Side-chain changes in a minibinder against an Erwinia PilS domain protein

Our target is a type 4 secretion system PilS N-terminal domain-containing protein from an unclassified Erwinia, with this sequence: MVLALSAVVIAGVVAYYQSASTNEKAEQTTAMVVSLISAVHSLYASQTNYDGMNEDTIAKSGMLPAQYVAPNPTDPKKMIIVTPNGDQVWSLPGAQGSGDEKKPGQTVWQLTYTIPYDLCPALARLNLGDSFVNLGIVEANSGGDPDHFYTKALSVSEAVSACSKAAGGDKGKVKLKYTLR

Our starting design is a 68-residue minibinder built from two helices: SREERIKRLAFEIIAYQAKIKYFTKWIKALKEAGGEEYEETIEFSEKALEELKKKLEELEKELAEALQ

The site has two parts. One runs from the target's helical Ile10, Val13 and Val14, through a loop bearing Tyr17, Gln18 and Ala20, to Glu24 and Gln28. The other takes in the target's Lys60, the loop residues Ala66 and Gln67, a strand from Val69 to Pro71, and Pro76, Lys77 and Met79. Both binder helices reach both parts. Nothing here comes from an assay: every structure and every effect on binding is a model's prediction.

Mutations are always in the binder, and each variant is made from the running best and compared with it.

We begin with Ile14Tyr, which leaves predicted binding about the same. In the first helix, isoleucine rests against the target's Val14 and Gln18, and tyrosine does likewise. The ring and hydroxyl find no new partner, so we keep the starting design.

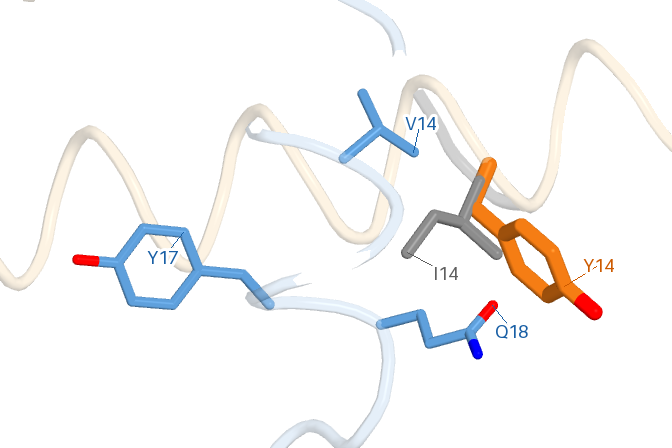
Ile14Tyr beside the target's Val14, Tyr17 and Gln18, with the old side chain gray, the new one orange and target residues blue, as in all the close-ups. Only one of the repeated predictions is pictured each time, with dashes for its possible hydrogen bonds; the description keeps to bonds found in a majority of the models.

With Ser45Phe/Glu51Ala, predicted binding is weaker. Both positions lie in the second helix, where Ser45 only grazes the target's Pro71 and Met79, and Glu51 hydrogen-bonds to the backbone of the target's Ala66. The model cannot place this variant reliably. Phenylalanine may crowd the interface, and alanine cannot make that bond, but we cannot separate the effects.

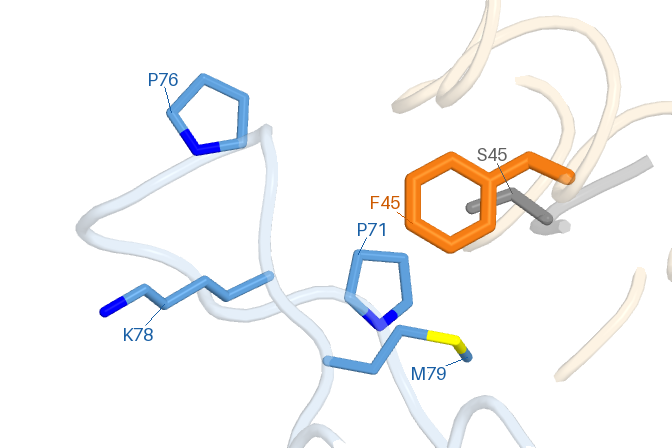
Ser45Phe with the target's Pro71, Pro76, Lys78 and Met79.

Gln68Phe is computed to be roughly neutral. Glutamine, at the binder's tail, lies against the target's Ala4. A phenylalanine might suit that nonpolar neighborhood, but the modelled complex is too uncertain to say where it goes, and the mutation is not kept.

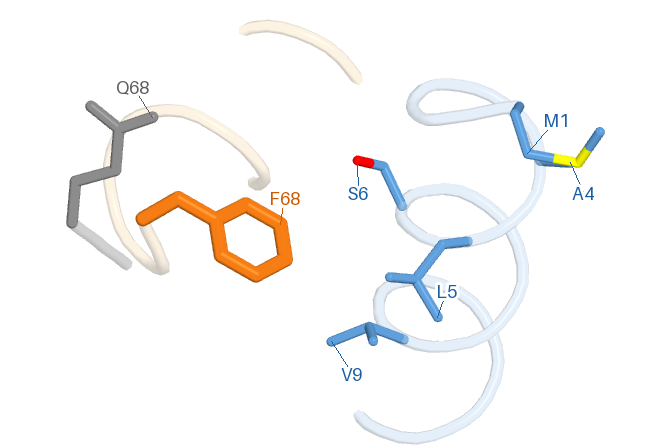
Gln68Phe near the target's Met1, Ala4, Leu5, Ser6 and Val9.

Next comes Glu51Asp/Leu63Thr, and predicted affinity decreases. Aspartate keeps the charge of Glu51 but has less reach toward the target's Ala66. Threonine puts a smaller, more polar group where Leu63, late in the second helix, covers the target's Val13. Either could matter, and no dependable arrangement emerges to tell us which.

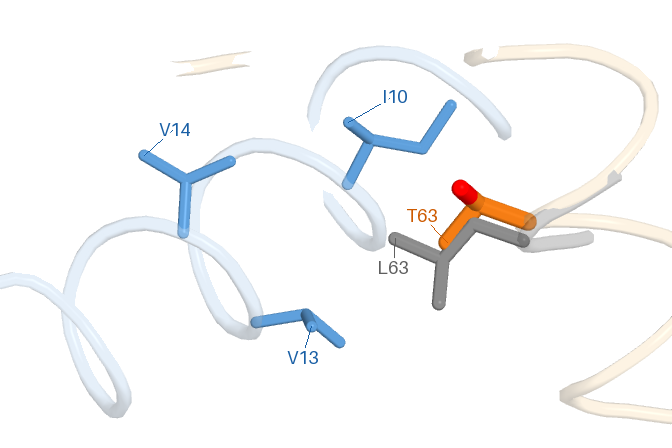
Leu63Thr with the target's Ile10, Val13 and Val14.

Glu51Leu, on its own, is predicted to be harmful, and the binder's position becomes uncertain. Here we can pin the effect on one residue. Leucine could in principle still touch the target's Ala66, but it cannot hydrogen-bond to the backbone. I infer that this spot needs the polar end of glutamate, at glutamate's length.

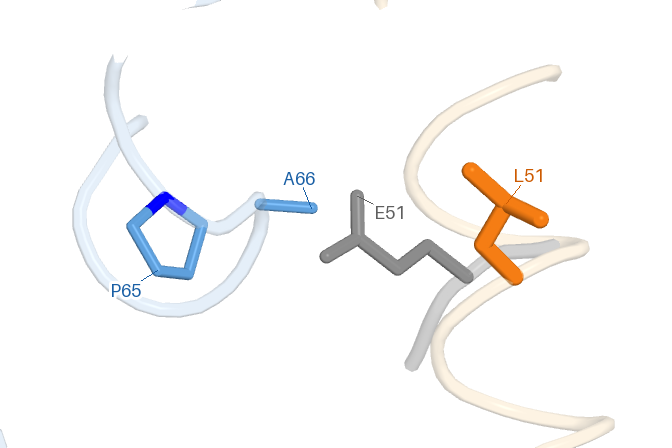
Glu51Leu beside the target's Pro65 and Ala66.

The variant Phe23Leu/Glu40Tyr/Phe44Trp scores below the running best. In the starting design, Phe23 of the first helix sits on the target's Val69, Ala70, Pro71 and Met79. From the second helix, Glu40 forms a salt bridge with the target's Lys60, and Phe44 leans on that same lysine. The variant removes one ring, enlarges another and gives up the charge pair. It has no trustworthy docked structure, and the blame cannot be divided.

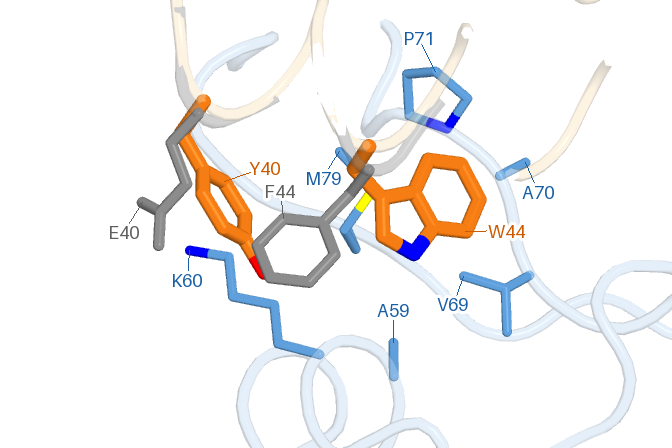
Phe44Trp and Glu40Tyr with the target's Ala59, Lys60, Val69, Ala70, Pro71 and Met79.

For Phe11Asn, predicted affinity hardly moves. Phenylalanine, in the first helix, spans the target's Ala20, Glu24 and Gln28, while asparagine touches only Ala20. Apparently a large nonpolar ring earns little on this rather polar surface. The starting design remains the running best.

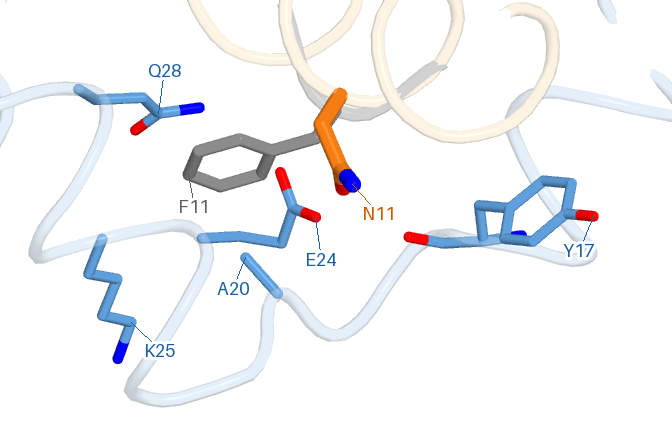
Phe11Asn with the target's Tyr17, Ala20, Glu24, Lys25 and Gln28.

With Tyr16Phe/Trp26His, predicted binding is stronger. Both changes are in the first helix. Phe16 gives up tyrosine's hydrogen bond to the target's Gln67 but still lies against it. His26 keeps tryptophan's contacts with the target's Pro71 and Pro76 and lets go of Pro73. Elsewhere, the binder's Thr41 gains a hydrogen bond to the target's Lys60. Smaller rings may let the binder settle differently, though neither mutation can claim the credit alone. Both are carried forward in the new running best.

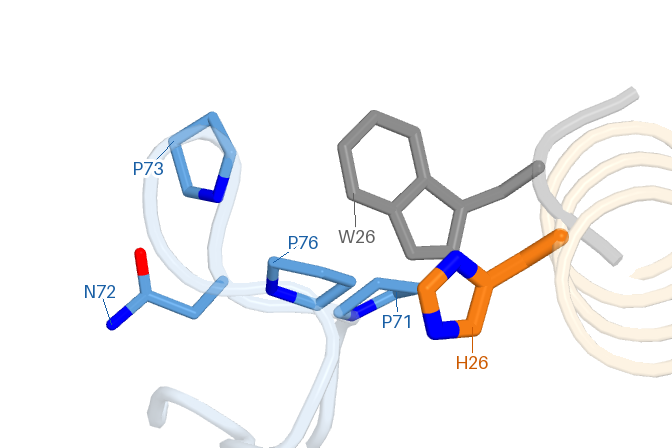
Trp26His with the target's Pro71, Asn72, Pro73 and Pro76.

Arg8Lys/Glu51Met is computed to be strongly unfavorable, and the model no longer settles on a placement. Arg8, in the first helix, touches the target's Glu24, and lysine preserves its positive charge. Methionine, like leucine before it, cannot reproduce the bond from Glu51 to the target's Ala66 backbone. That makes it the likelier cause, although the lysine may contribute.

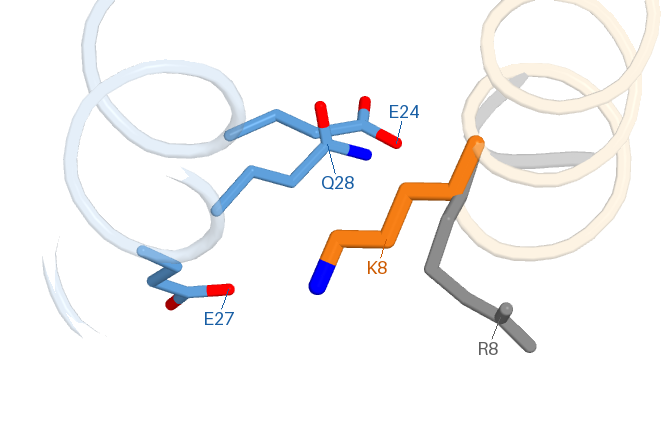
Arg8Lys, with the variant laid onto the earlier design's pose, near the target's Glu24, Glu27 and Gln28.

When we make Glu4Lys/Phe11Asn/Glu60Lys, predicted affinity increases. Glu4, early in the first helix, has no steady partner, whereas Lys4 just brushes the target's Glu27. Asn11 trades the ring's contacts with the target's Ala20 and Gln28 for contacts with Ser19 and Ala20 and a hydrogen bond to Glu24. The binder's Lys60, in the second helix, lies against the target's Ile10, as the glutamate did. Since Phe11Asn alone was neutral earlier, the charge reversals may help, perhaps by suiting the target's acidic residues, but their roles are not isolated. All three join the running best.

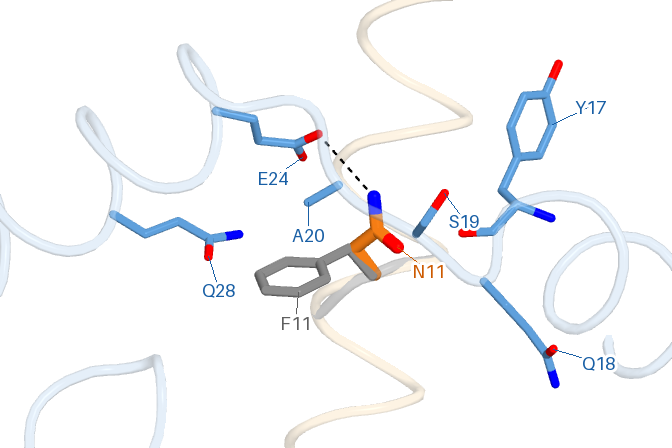
Phe11Asn with the target's Tyr17, Gln18, Ser19, Ala20, Glu24 and Gln28.

Phe16Tyr/Lys19Leu makes predicted binding much weaker, with no reliable picture of the complex. Both original residues lie against the target's Gln67, and Lys19, in the first helix, also hydrogen-bonds to the backbone of the target's Val69. Tyrosine at 16 was accommodated in the starting design, so suspicion falls mainly on the leucine, which has no amino group to offer a backbone carbonyl.

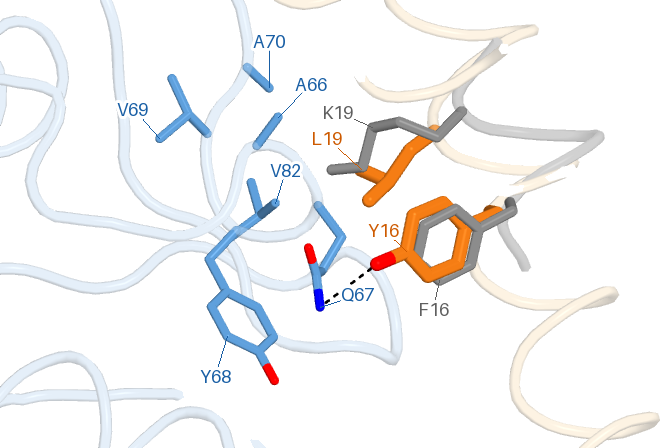
Lys19Leu and Phe16Tyr with the target's Ala66, Gln67, Tyr68, Val69, Ala70 and Val82.

Ala15Met scores below the running best. Alanine, in the first helix, has no lasting contact with the target. Methionine reaches the target's Pro84, but the binder's His26 loses touch with the target's Pro76. The added bulk may nudge the helix, so that a new contact costs an established one.

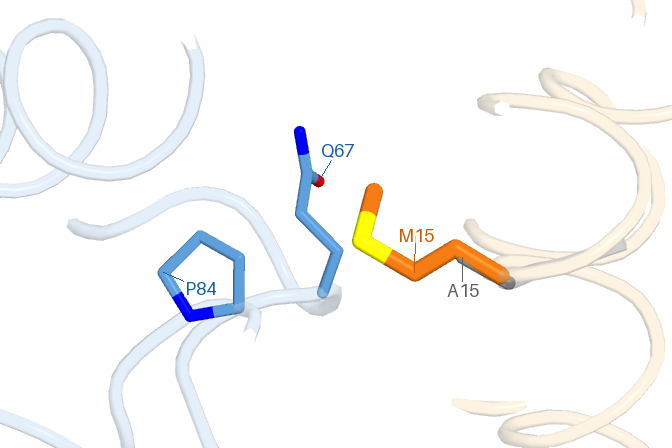
Ala15Met with the target's Gln67 and Pro84.

Lys47Arg is predicted to be helpful. Neither lysine nor arginine at this position in the second helix makes a steady contact with the target, so the contacts do not explain the gain. Arg47 goes into the running best.

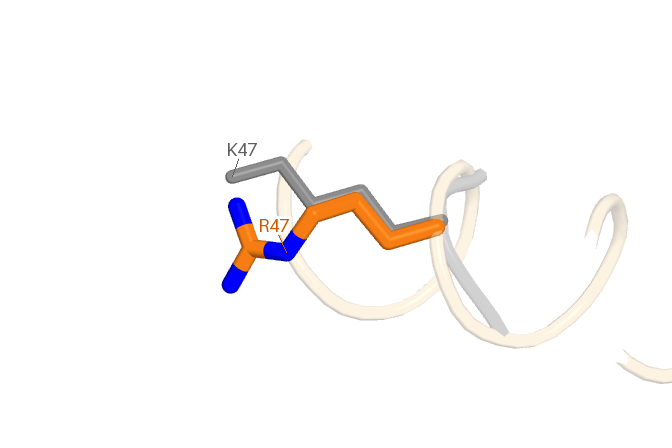
Lys47Arg, with no target residue close enough to be drawn.

With Tyr22Leu, predicted affinity increases greatly. Tyrosine, in the first helix, rests on the target's Pro71, and leucine keeps that contact. Around it, the binder's Phe23 comes away from the target's Ala70 and Pro71, while the hydrogen bond from the binder's Asn11 to the target's Glu24, which comes and goes between designs, reappears. A compact nonpolar side chain may fit the proline better and let the helix adjust, though these shifts hardly account for so large an effect. This is the new running best.

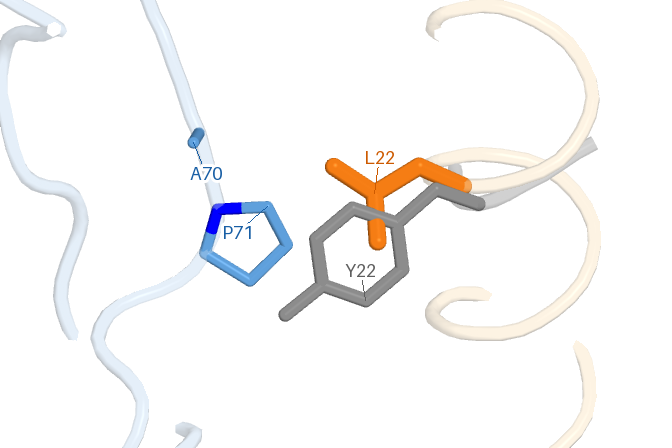
Tyr22Leu against the target's Ala70 and Pro71.

Lys55Gly is predicted to be harmless, but no improvement. In the second helix, lysine hydrogen-bonds to the target's Gln67, and glycine makes no steady contact. The binder's Phe23 also regains the target's Pro71, while the binder's Asn11 loses its bond to the target's Glu24. The lysine's bond seems dispensable, but we stay with the running best.

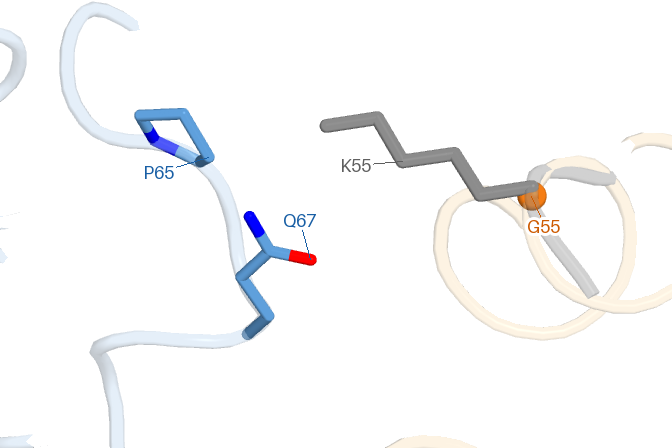
Lys55Gly near the target's Pro65 and Gln67.

Predicted binding is far weaker for Lys19Ala/Thr41Asn/Glu51Arg, and its docking is unresolved. Each replaced residue hydrogen-bonds to the target's backbone: Lys19 at Val69, Thr41 from the second helix at Lys77, and Glu51 at Ala66. Alanine cannot make such a bond, asparagine alters the geometry, and arginine reverses the charge. The result fits the idea that these bonds hold the binder in register, without telling us which matters most.

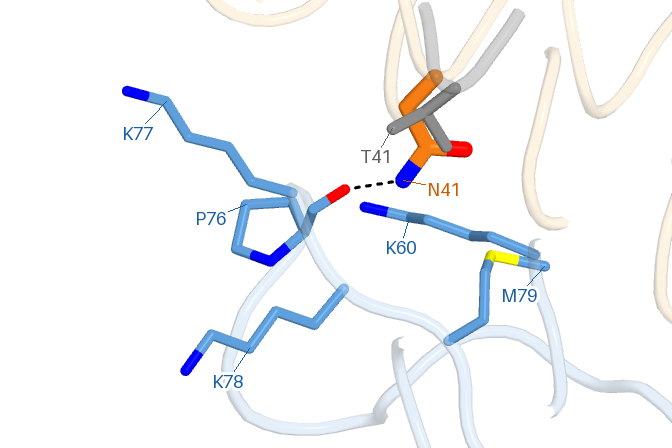
Thr41Asn with the target's Lys60, Pro76, Lys77, Lys78 and Met79.

Glu37Tyr is computed to be unfavorable. Glutamate, near the start of the second helix, lies along the target's Lys77, whereas tyrosine only skims it. The binder's Tyr38 picks up the target's Pro76, evidently without making up the difference. An acid probably suits the neighboring positive charge better than a neutral ring does.

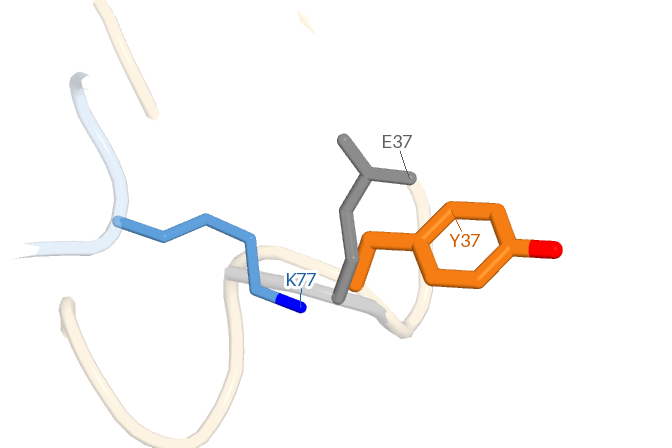
Glu37Tyr beside the target's Lys77.

Lys55Arg scores about level with the running best and is not kept. Arginine retains the positive charge but loses the hydrogen bond to the target's Gln67 and finds no steady replacement. As with glycine, losing that bond appears to cost little.

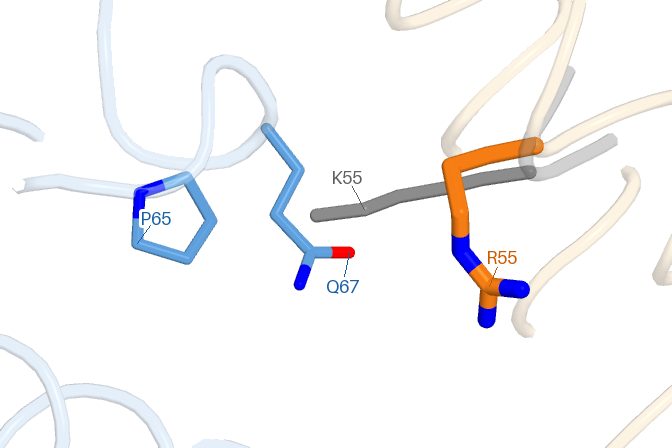
Lys55Arg near the target's Pro65 and Gln67.

The best design overall is therefore the one reached with Tyr22Leu. It carries Glu4Lys/Phe11Asn/Tyr16Phe/Tyr22Leu/Trp26His/Lys47Arg/Glu60Lys, its interface is modelled with confidence, and its predicted binding is far stronger than that of the starting design. Here is its sequence: SREKRIKRLANEIIAFQAKIKLFTKHIKALKEAGGEEYEETIEFSERALEELKKKLEELKKELAEALQ

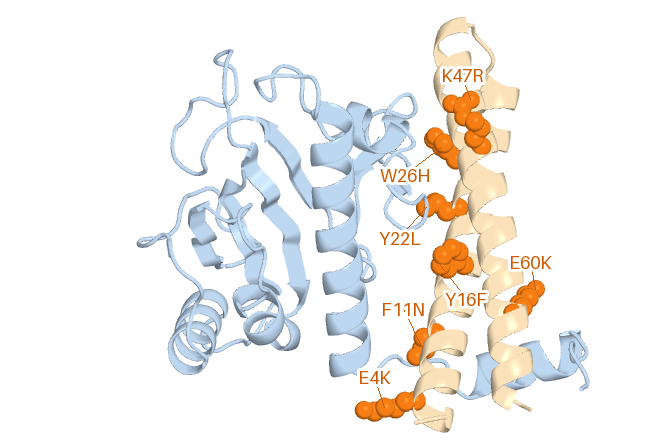
The whole final complex, with the target pale blue, the binder pale orange and the side chains that differ from the start as orange spheres.

So what does this target want? The predictions favor polar side chains that reach its backbone. The clearest case is the binder's Glu51 at the target's Ala66, since every variant replacing it scores lower. The binder's Lys19 at the target's Val69 and the binder's Thr41 at the target's Lys77 look worth keeping too, although they are only ever changed in combination. Acids are favored beside the target's lysines: Glu37 by Lys77 and, less certainly, Glu40 by Lys60.

Around these anchors, the favored design supplies nonpolar cover. The binder's Phe23 and Phe44 meet the target's Val69 and Met79, and the binder's Ala10, Ile13, Ile14, Leu63 and Leu67 cover the target's Ile10, Val13 and Val14. Near the target's Pro71, the predictions favor moderate size, above all leucine at binder position 22, with histidine at 26 accepted alongside phenylalanine at 16. Asn11 and the lysines at binder positions 4 and 60 are favored as a group, and Arg47 for reasons we cannot see. Binder positions 14 and 55 tolerate the changes tried. What the predictions advise against is trading a backbone hydrogen bond for a greasy side chain, replacing the acid at 37 with a ring, or adding bulk at 15 just to gain a contact.